# Fitting a nanobody to the loops of a bacterial EIIB domain

This site posed the problem of covering greasy, mostly loop-borne side chains while accommodating the charges beside them. The target was a Bacillota protein containing a phosphotransferase system EIIB type 2/3 domain, and the binder was a nanobody. All structures and binding outcomes here were computed, not measured.

Target sequence: MKKVLIAGGLCGTTMLTAADKIKERCLTRNQEIHVKIQNLWETSYVTPGYDLIIEMFPFFEEEKCPVISGKPFISHIGEKALIEQIVNHLEE

Starting nanobody: QVQLQESGGGLVQAGGSLRLSCTTSGLTSDKYILSWFRQAPGEEREFVGAIIVIDGLTDYADSVKGRFTISRDNAKNTFYLQMNSLKTEDTAVYYCAALLQSEYNRYRFEKYWGQGTQVTVSS

The two are predicted to dock like this:
């Protein structure tokens, strides 16, 4: 089971909605995933060990884990394309 | 040393407008999030809105979308919260806050808060 982190210091509803859309799309492709939401205002530390990080702000650098920008979930421009990119990445 | 100071709070009638300011110092780059929060008496602190400083992208709580706008001055020392169509439910102490990634640990985040400014919306 793939583990995805959505991390940001923005509206919690925005991150929750993003997580739901990703899980829903993965479910239609018979893919079970675990999505963790980290509201950076509520915690000071992000635990490593994820298969993918979706950053709502450019904090992370790729090292042992791919990082994808979550800005389309905020702007609502290119959101569906981002969801397909994420799902395709997780199937690899 | 990062410091944030809010100003511009006051008494305003419902339907009115008010602009809050957040003066910043000690921020050496634009790689941070500047957020506004508010807290009414007896309630938990509530997210109002945020700006990703480096690219100017903003996000807002549903309760204020279309009414509140975050911007930054040309000198890059001050952020604003423009509050339009104010409601009595907007009465609260408003805080600006900054969220930065730690210089020494990429997985740790630092938070800095202003002292707050009171906004009172009368009916």
């Amino acid at each position: 089971m793939k583990k995805v982190l959505i991390a940001g210091g923005l509206c919690g509803t925005t991150m929750l909605t993003a997580a739901d859309k990703i899980k829903e799309r993965c479910l239609t492709r018979n893919q079970e995933i675990h999505v963790k939401i980290q509201n950076l205002w509520e915690t000071s530390y992000v635990t490593p060990g994820y298969d993918l990080i979706i950053e709502m702000f450019p904090f992370f650098e790729e090292e042992k884990c791919p990082v994808i920008s979550g800005k389309p979930f905020i702007s609502h421009i290119g959101e569906k394309a981002l969801i397909e990119q994420i799902v395709n990445h997780l199937e690899e | 040393q990062v410091q944030l100071q809010e100003s511009g709070g006051g008494l305003v009638q419902a339907g009115g407008s008010l602009r809050l300011s957040c003066t910043t110092s000690g921020l050496t780059s634009d790689k941070y999030i500047l957020s506004w929060f508010r807290q009414a008496p007896g309630e938990e602190r509530e997210f109002v809105g945020a700006i990703i400083v480096i690219d100017g992208l903003t996000d807002y709580a549903d309760s204020v979308k279309g009414r509140f706008t975050i911007s930054r001055d040309n000198a890059k020392n001050t952020f604003y919260l423009q509050m339009n169509s104010l409601k009595t439910e907007d009465t609260a102490v408003y805080y600006c806050a900054a969220l930065l990634q730690s210089e020494y640990n990429r997985y740790r985040f630092e938070k800095y808060w202003g002292q707050g400014t009171q906004v009172t919306v009368s009916s």

Numbering runs sequentially along each chain, without an antibody scheme. The target offered a hydrophobic surface of Leu10, Leu40, Trp41, Phe57 and Phe59, flanked by acidic Glu61 and Glu63 and by a helix carrying Lys71. All three of the nanobody's CDR loops and part of its framework met this surface.

Each mutant was built on, and compared with, the best design so far, called the parent sequence. Replacements were always in the nanobody.

## L57R

Leu57 in CDR2 rested against the target's Lys71, Ile74 and Ser75. Set against the parent sequence, the mutant was predicted to bind about equally well. Arginine kept only the Lys71 contact and brought two positive charges together, suggesting a tolerant position. The parent sequence stayed.

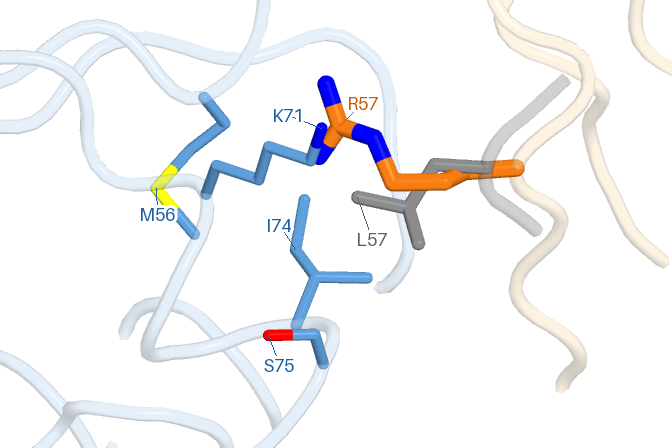
L57R beside target Lys71, Ile74 and Ser75, with the old side chain gray, the new one orange and target residues blue. Each close-up shows one of several predicted models, with close polar atoms joined by dashes; a bond that most other predictions lack is treated as absent in the text.

## L57N

The same leucine on the target's helix became a small, polar asparagine. This amounted to a neutral replacement for predicted binding, and leucine was retained. Asparagine only grazed target Lys71 and Ile74, so the leucine's packing probably contributed little.

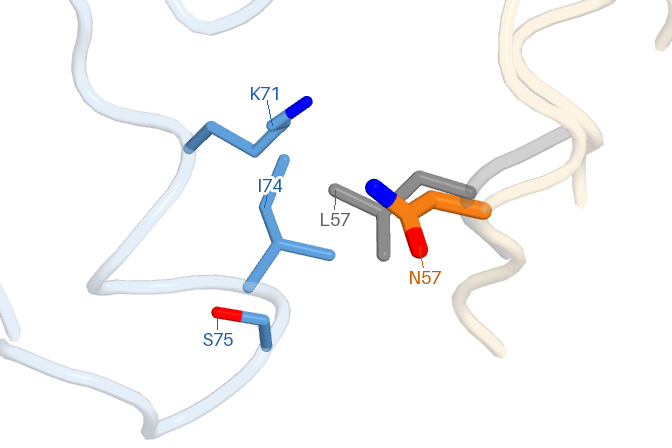
L57N with target Lys71, Ile74 and Ser75.

## A98M and R106H

In CDR3, Ala98 hardly reached target Trp41, while Arg106 hydrogen-bonded to the backbone of target Glu61 and formed a salt bridge with Glu63. The pair seemed to leave predicted binding unchanged and was not kept. Methionine remained marginal, and histidine hydrogen-bonded to Glu63, perhaps compensating for the lost salt bridge.

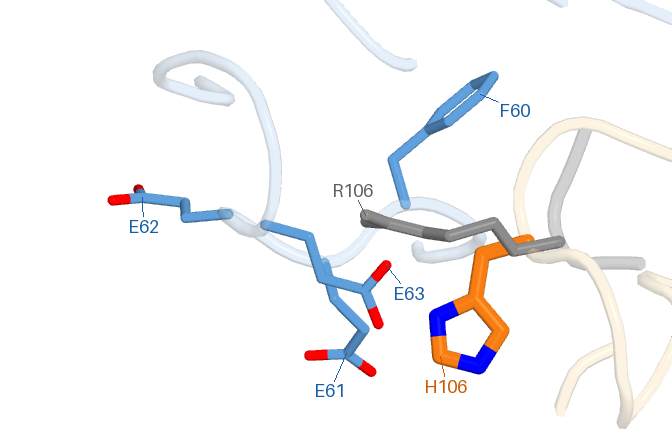
R106H with target Phe60, Glu61, Glu62 and Glu63.

## Y107R

Tyr107 in CDR3 lay against target Tyr45, Val46, Pro48 and Phe60, with a backbone-to-backbone hydrogen bond to Val46. With Y107R, predicted binding came out stronger, and the mutant became the parent sequence.

Arginine gave up Phe60 but kept the other contacts, added hydrogen bonds to the backbone of target Val46 and Thr47, and took over the Glu63 salt bridge from the nanobody's Arg106. Its long stem could apparently do much of the ring's packing while its charged tip satisfied nearby oxygens.

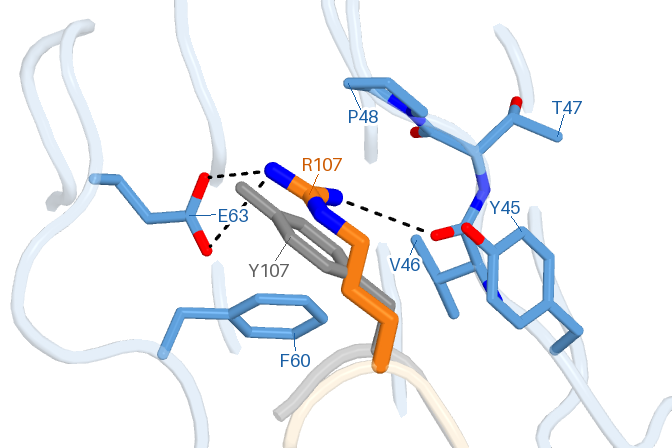
Y107R among target Tyr45, Val46, Thr47, Pro48, Phe60 and Glu63.

## I52Y and F109V

Ile52 in CDR2 touched target Leu10 and Phe57. Phe109 in CDR3 touched target Leu40, Val46, Phe59 and Phe60, and paired its backbone with Ser44. Compared with the parent sequence, this mutant was predicted to bind more weakly and was dropped. Tyrosine traded Leu10 for target Met56 and Ile74, while valine kept the backbone bond but no longer reached Val46 or Phe60. Either change could have loosened the hydrophobic fit.

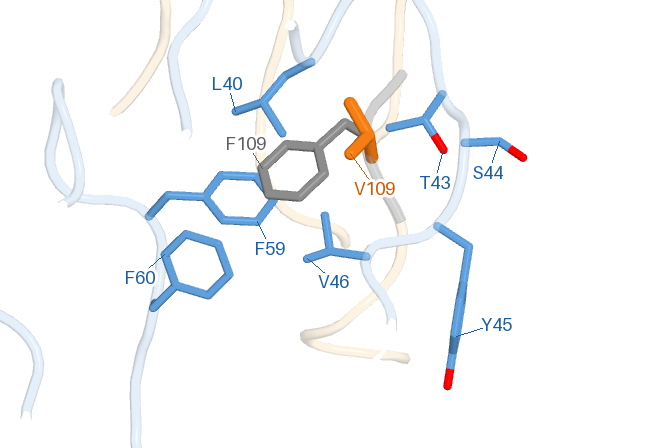
F109V with target Leu40, Ser44, Val46, Phe59 and Phe60.

## Y32F and T58S

Tyr32 in CDR1 only brushed target Phe57, as did Thr58 in CDR2 with target Ile74. The replacements proved neutral in the prediction and were not adopted. Both new residues stayed peripheral, so the lost hydroxyl and methyl groups had probably done little at the interface.

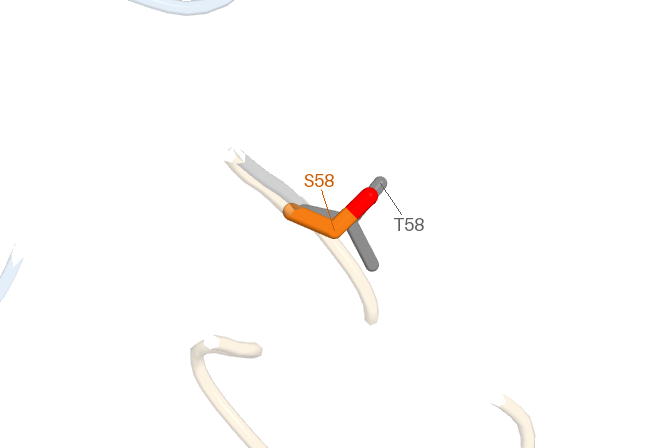
T58S, with no target residue near enough to be drawn.

## I33F and F109G

Ile33 in CDR1 contacted target Gly9, Leu10, Phe57 and Phe59, while Phe109 filled the space by target Leu40, Val46, Phe59 and Phe60. Together these replacements appeared to hurt predicted binding badly, and the parent sequence stood. The ring at 33 exchanged Phe59 for target Trp41, and glycine lost nearly all contact, including the backbone bond to target Ser44. A cavity and a floppier CDR3 were plausible causes, though the larger residue at 33 may have contributed.

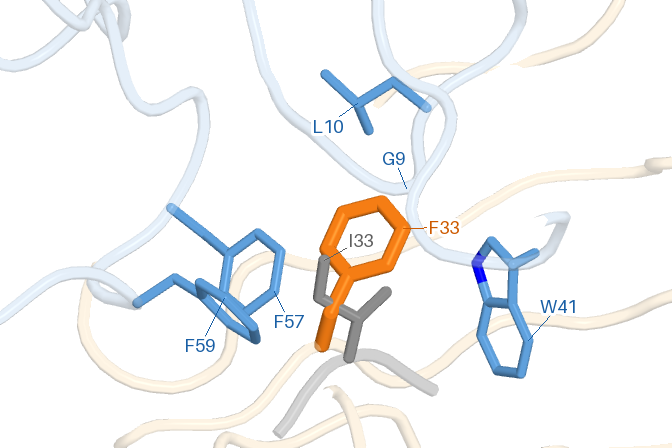
I33F with target Gly9, Leu10, Trp41, Phe57 and Phe59.

## I54R and L99A

Ile54 in CDR2 scarcely met target Phe57, whereas Leu99 in CDR3 sat against target Leu40 and Trp41. Predicted binding came out far weaker with this pair, which was discarded. The mutant could not be placed reliably on the target, leaving no contacts to interpret. Shortening a central leucine seemed a likely cause, but the added charge could not be excluded.

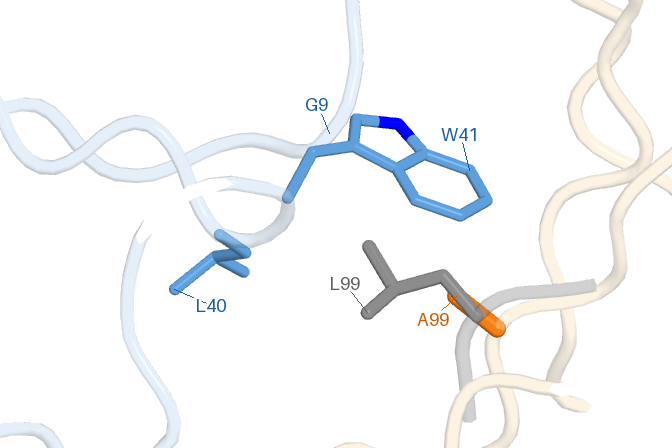
L99A laid onto the parent sequence's pose, with target Gly9, Leu40 and Trp41.

## S35T and D59R

Ser35 in CDR1 lay against target Trp41, and Asp59 in CDR2 hydrogen-bonded to target Thr14 and touched Ile74. Relative to the parent sequence, the mutant was expected to bind much more weakly and was set aside. Both new residues preserved those contacts, so the size of the drop was not readily explained. The nanobody's Ile33 and Phe47 did lose target Gly9 and Cys11, respectively, hinting that extra bulk had shifted the fit.

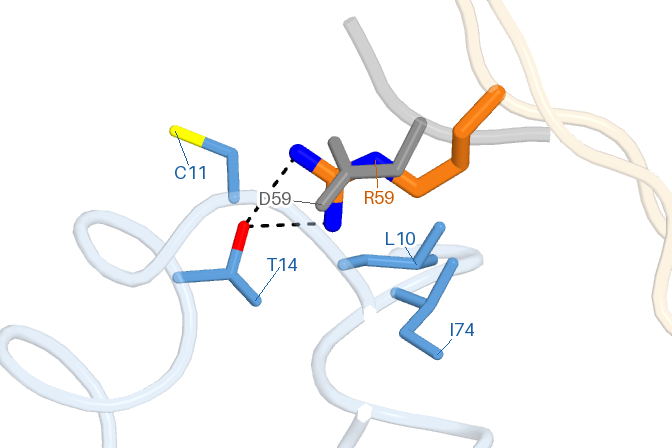
D59R with target Leu10, Cys11, Thr14 and Ile74.

## S35Q and N105Y

Ser35, beside target Trp41, was replaced along with Asn105 in CDR3, which just skimmed target Tyr45. The combination was a major downgrade to predicted binding and went no further. No dependable bound arrangement emerged. Glutamine may have been too long for the space beside the tryptophan, although its effect was not separated from the tyrosine's.

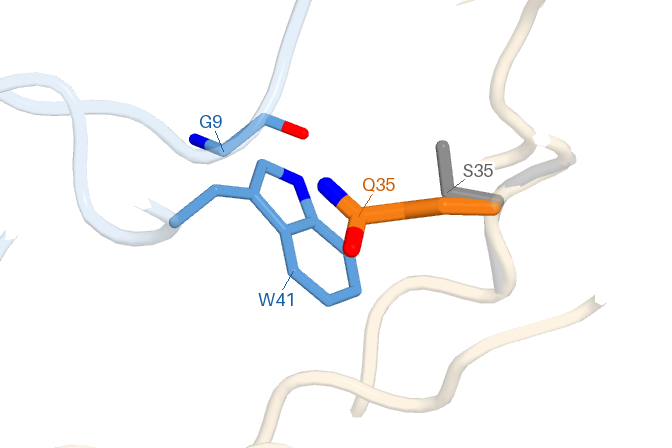
S35Q laid onto the parent sequence's pose, with target Gly9 and Trp41.

## D59S and R107M

Asp59 hydrogen-bonded to target Thr14, while Arg107 engaged the target's Val46 and Thr47 backbone and the Glu63 carboxylate. Replacing both seemed to damage predicted binding severely, so both originals stayed. Serine lost the Thr14 bond. Methionine retained backbone pairing and packing on target Tyr45 and Val46, but none of the charged tip's interactions. Losing polar anchors at two separate places probably explained the drop.

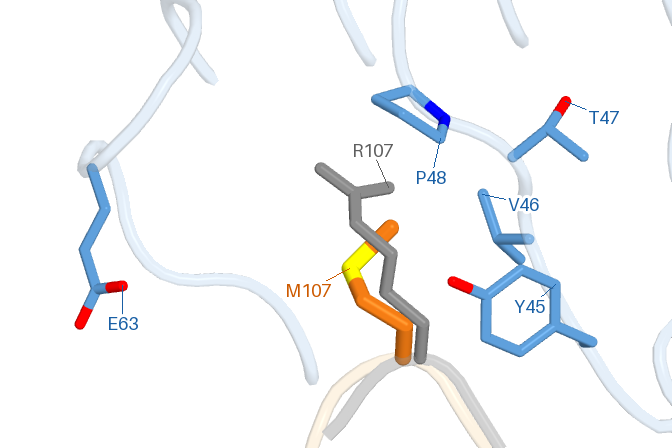
R107M with target Tyr45, Val46, Thr47, Pro48 and Glu63.

## I33L and F109L

Ile33, on target Gly9, Leu10, Phe57 and Phe59, and Phe109, on target Leu40, Val46, Phe59 and Phe60, both became leucine. With these replacements, computed binding came out stronger, and the mutant became the parent sequence.

Leu33 exchanged Phe59 for target Trp41. Leu109 gave up Val46 and Phe60 but kept Leu40, Phe59 and the Ser44 backbone bond, and packed against target Thr43 and Ser44. The nanobody's Ile54 and Leu99 also gained target Pro58 and Phe57, respectively. The two leucines may have let the surfaces settle together better, though neither could be credited alone.

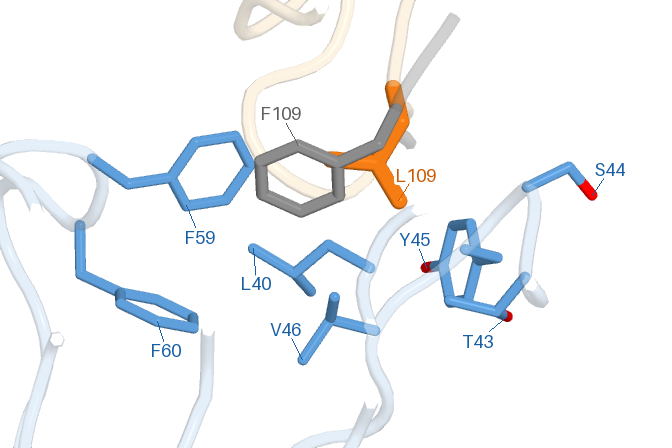
F109L with target Leu40, Thr43, Ser44, Val46, Phe59 and Phe60.

## K31R and Q101R

Lys31 in CDR1 touched target Pro58 and Phe59 and formed a salt bridge with Glu61. Gln101 in CDR3 lay on target Phe59 and hydrogen-bonded to its backbone. Against the parent sequence, the mutant was predicted to bind more tightly, and it took over that role.

Arg31 kept Pro58 and the salt bridge, while Arg101 preserved glutamine's contacts and added a second bridge to Glu61. The nanobody's Arg106 also regained target Glu63. Fuller pairing with this acidic edge was the likely benefit of the two together.

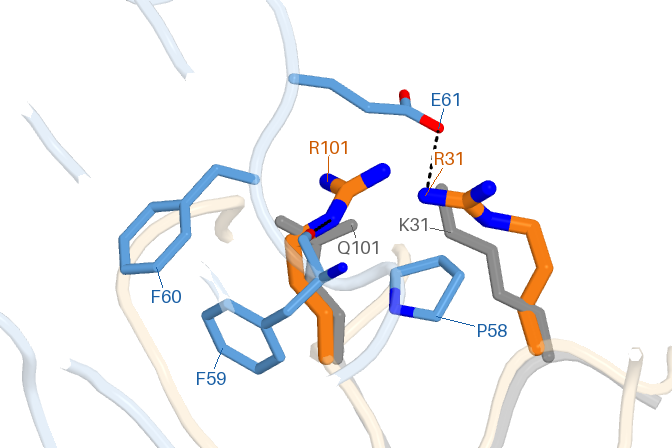
K31R and Q101R with target Pro58, Phe59, Phe60 and Glu61.

## S35Q and L99W

Ser35 and Leu99 both touched target Trp41, and the leucine also met target Leu40 and Phe57. Enlarging both was a steep downgrade in the prediction, and the mutant was dropped. Glutamine left Trp41 for a hydrogen bond to the target's Gly9 backbone, tryptophan lost Phe57, and the nanobody's Arg31 lost its salt bridge. Crowding at the centre may have displaced the rim.

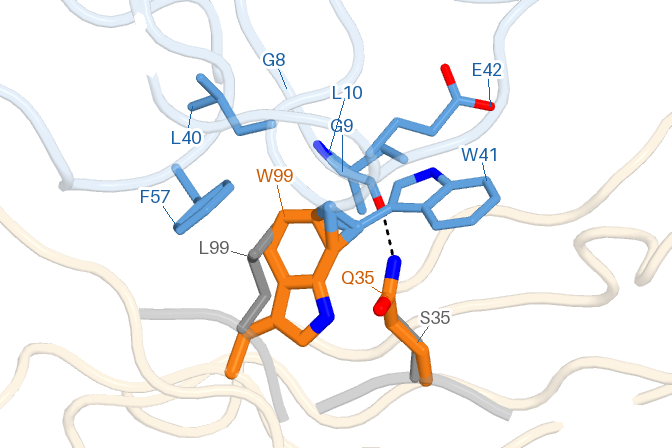
L99W and S35Q with target Gly9, Leu10, Leu40, Trp41 and Phe57.

## D55Y and L57R

In CDR2, Asp55 formed a salt bridge with target Lys71, and Leu57 lay on target Lys71, Ile74 and Ser75. The pair appeared to hurt predicted binding and was not kept. Tyrosine packed on target Pro58 and Lys71 without pairing the charge, and arginine touched only Ser75. Because L57R alone had been neutral in an earlier background, the lost salt bridge was the likelier cause.

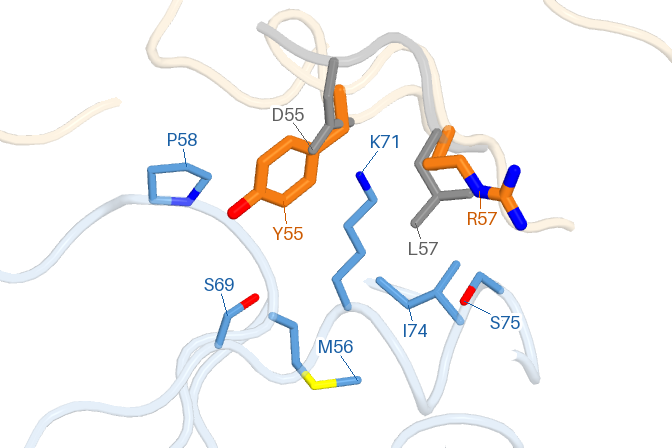
L57R and D55Y with target Pro58, Lys71, Ile74 and Ser75.

## L33I and R106T

Leu33 contacted target Gly9, Leu10, Trp41 and Phe57, and Arg106 paired with target Glu63. With these replacements, modelled binding came out weaker, and the parent sequence remained. Isoleucine lost Trp41, and threonine made only a glancing contact with target Phe59. Unlike the earlier histidine, it offered Glu63 nothing. Either loss could have mattered.

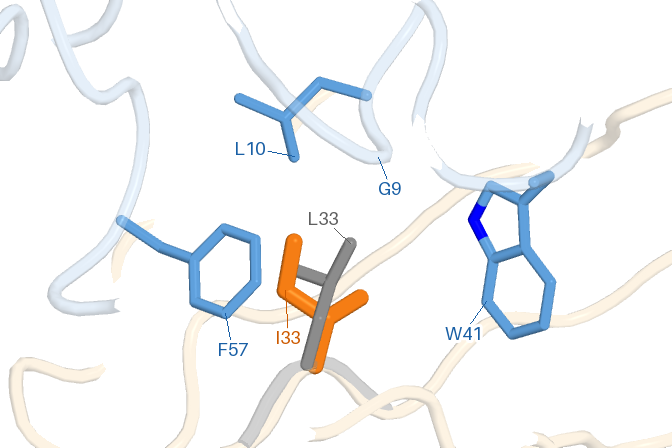
L33I with target Gly9, Leu10, Trp41 and Phe57.

## L100I and R101Y

In CDR3, Leu100 merely grazed target Phe59, while Arg101 bonded to that residue's backbone and to target Glu61. Next to the parent sequence, the mutant was predicted to bind far more weakly and was discarded. Isoleucine made no consistent contact. Tyrosine still packed on Phe59 and Glu61 but formed neither polar bond, which probably mattered, although branching at 100 could also have altered the loop.

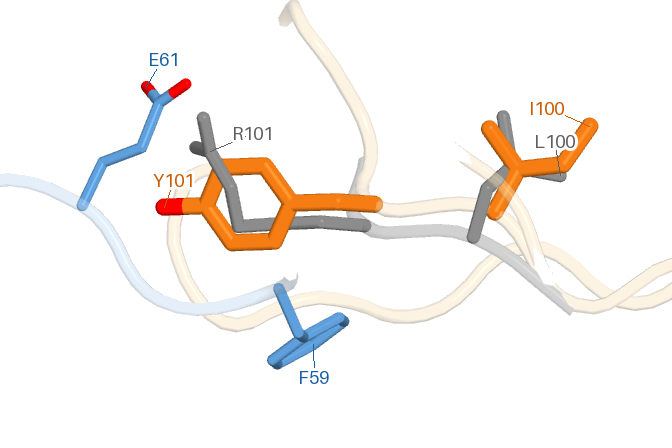
R101Y and L100I with target Phe59 and Glu61.

## L33F and I54V

Leu33 sat among target Gly9, Leu10, Trp41 and Phe57, and Ile54 touched target Pro58. These replacements were a large downgrade to predicted binding and were not adopted. Valine kept Pro58, but phenylalanine lost Trp41, and the nanobody's Ile52 and Asp59 lost their contacts with target Leu10 and the Cys11 backbone, respectively. Both mutants carrying Phe33 fared very poorly, suggesting that a ring was too bulky here, though it was never tested alone.

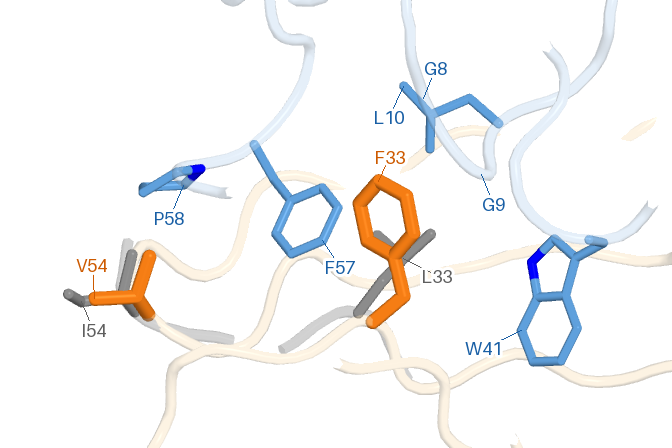
L33F and I54V with target Gly9, Leu10, Trp41, Phe57 and Pro58.

## The resulting nanobody

The best design carried K31R, I33L, Q101R, Y107R and F109L. It was predicted to bind far better than the starting nanobody, with a confidently modelled interface.

Final sequence: QVQLQESGGGLVQAGGSLRLSCTTSGLTSDRYLLSWFRQAPGEEREFVGAIIVIDGLTDYADSVKGRFTISRDNAKNTFYLQMNSLKTEDTAVYYCAALLRSEYNRRRLEKYWGQGTQVTVSS

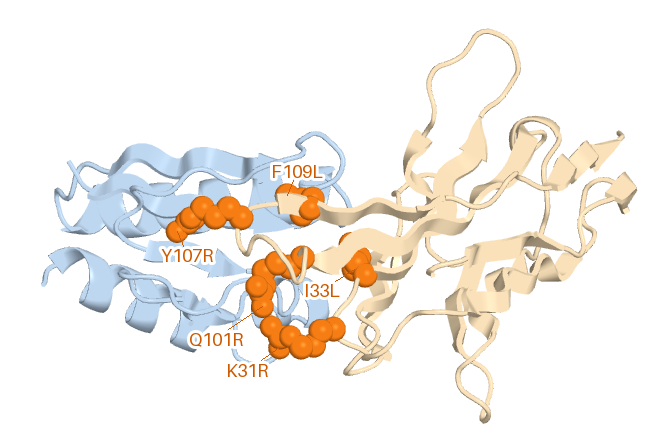
The whole final complex, with the target pale blue, the nanobody pale orange and side chains differing from the start as orange spheres.

## What this target wanted

The predictions favored a snug, moderately sized hydrophobic centre. Nanobody leucines at 33, 99 and 109, together with Ile52, covered the target's Leu10, Leu40, Trp41, Phe57 and Phe59. Little Ser35 and Ala97 lay against Trp41, along with framework Phe37 and Trp113, which were never varied.

Around that centre, they favored matched polar partners: nanobody arginines at 31 and 101 for target Glu61, arginines at 106 and 107 for Glu63, Asp55 for Lys71 and Asp59 for Thr14. Backbone pairing from nanobody positions 107 and 109 to target Val46 and Ser44 held CDR3 along the loop. Positions 32, 57, 58 and 98 tolerated the replacements tried in the neutral mutants.

The predictions argued against an aromatic ring at 33 or 52, anything larger than serine at 35, a much smaller or larger residue at 99, shrinking 109 below leucine, and trading charged anchors for packing alone. Most of these lessons came from paired replacements, so they were less certain for any single position than for the overall pattern.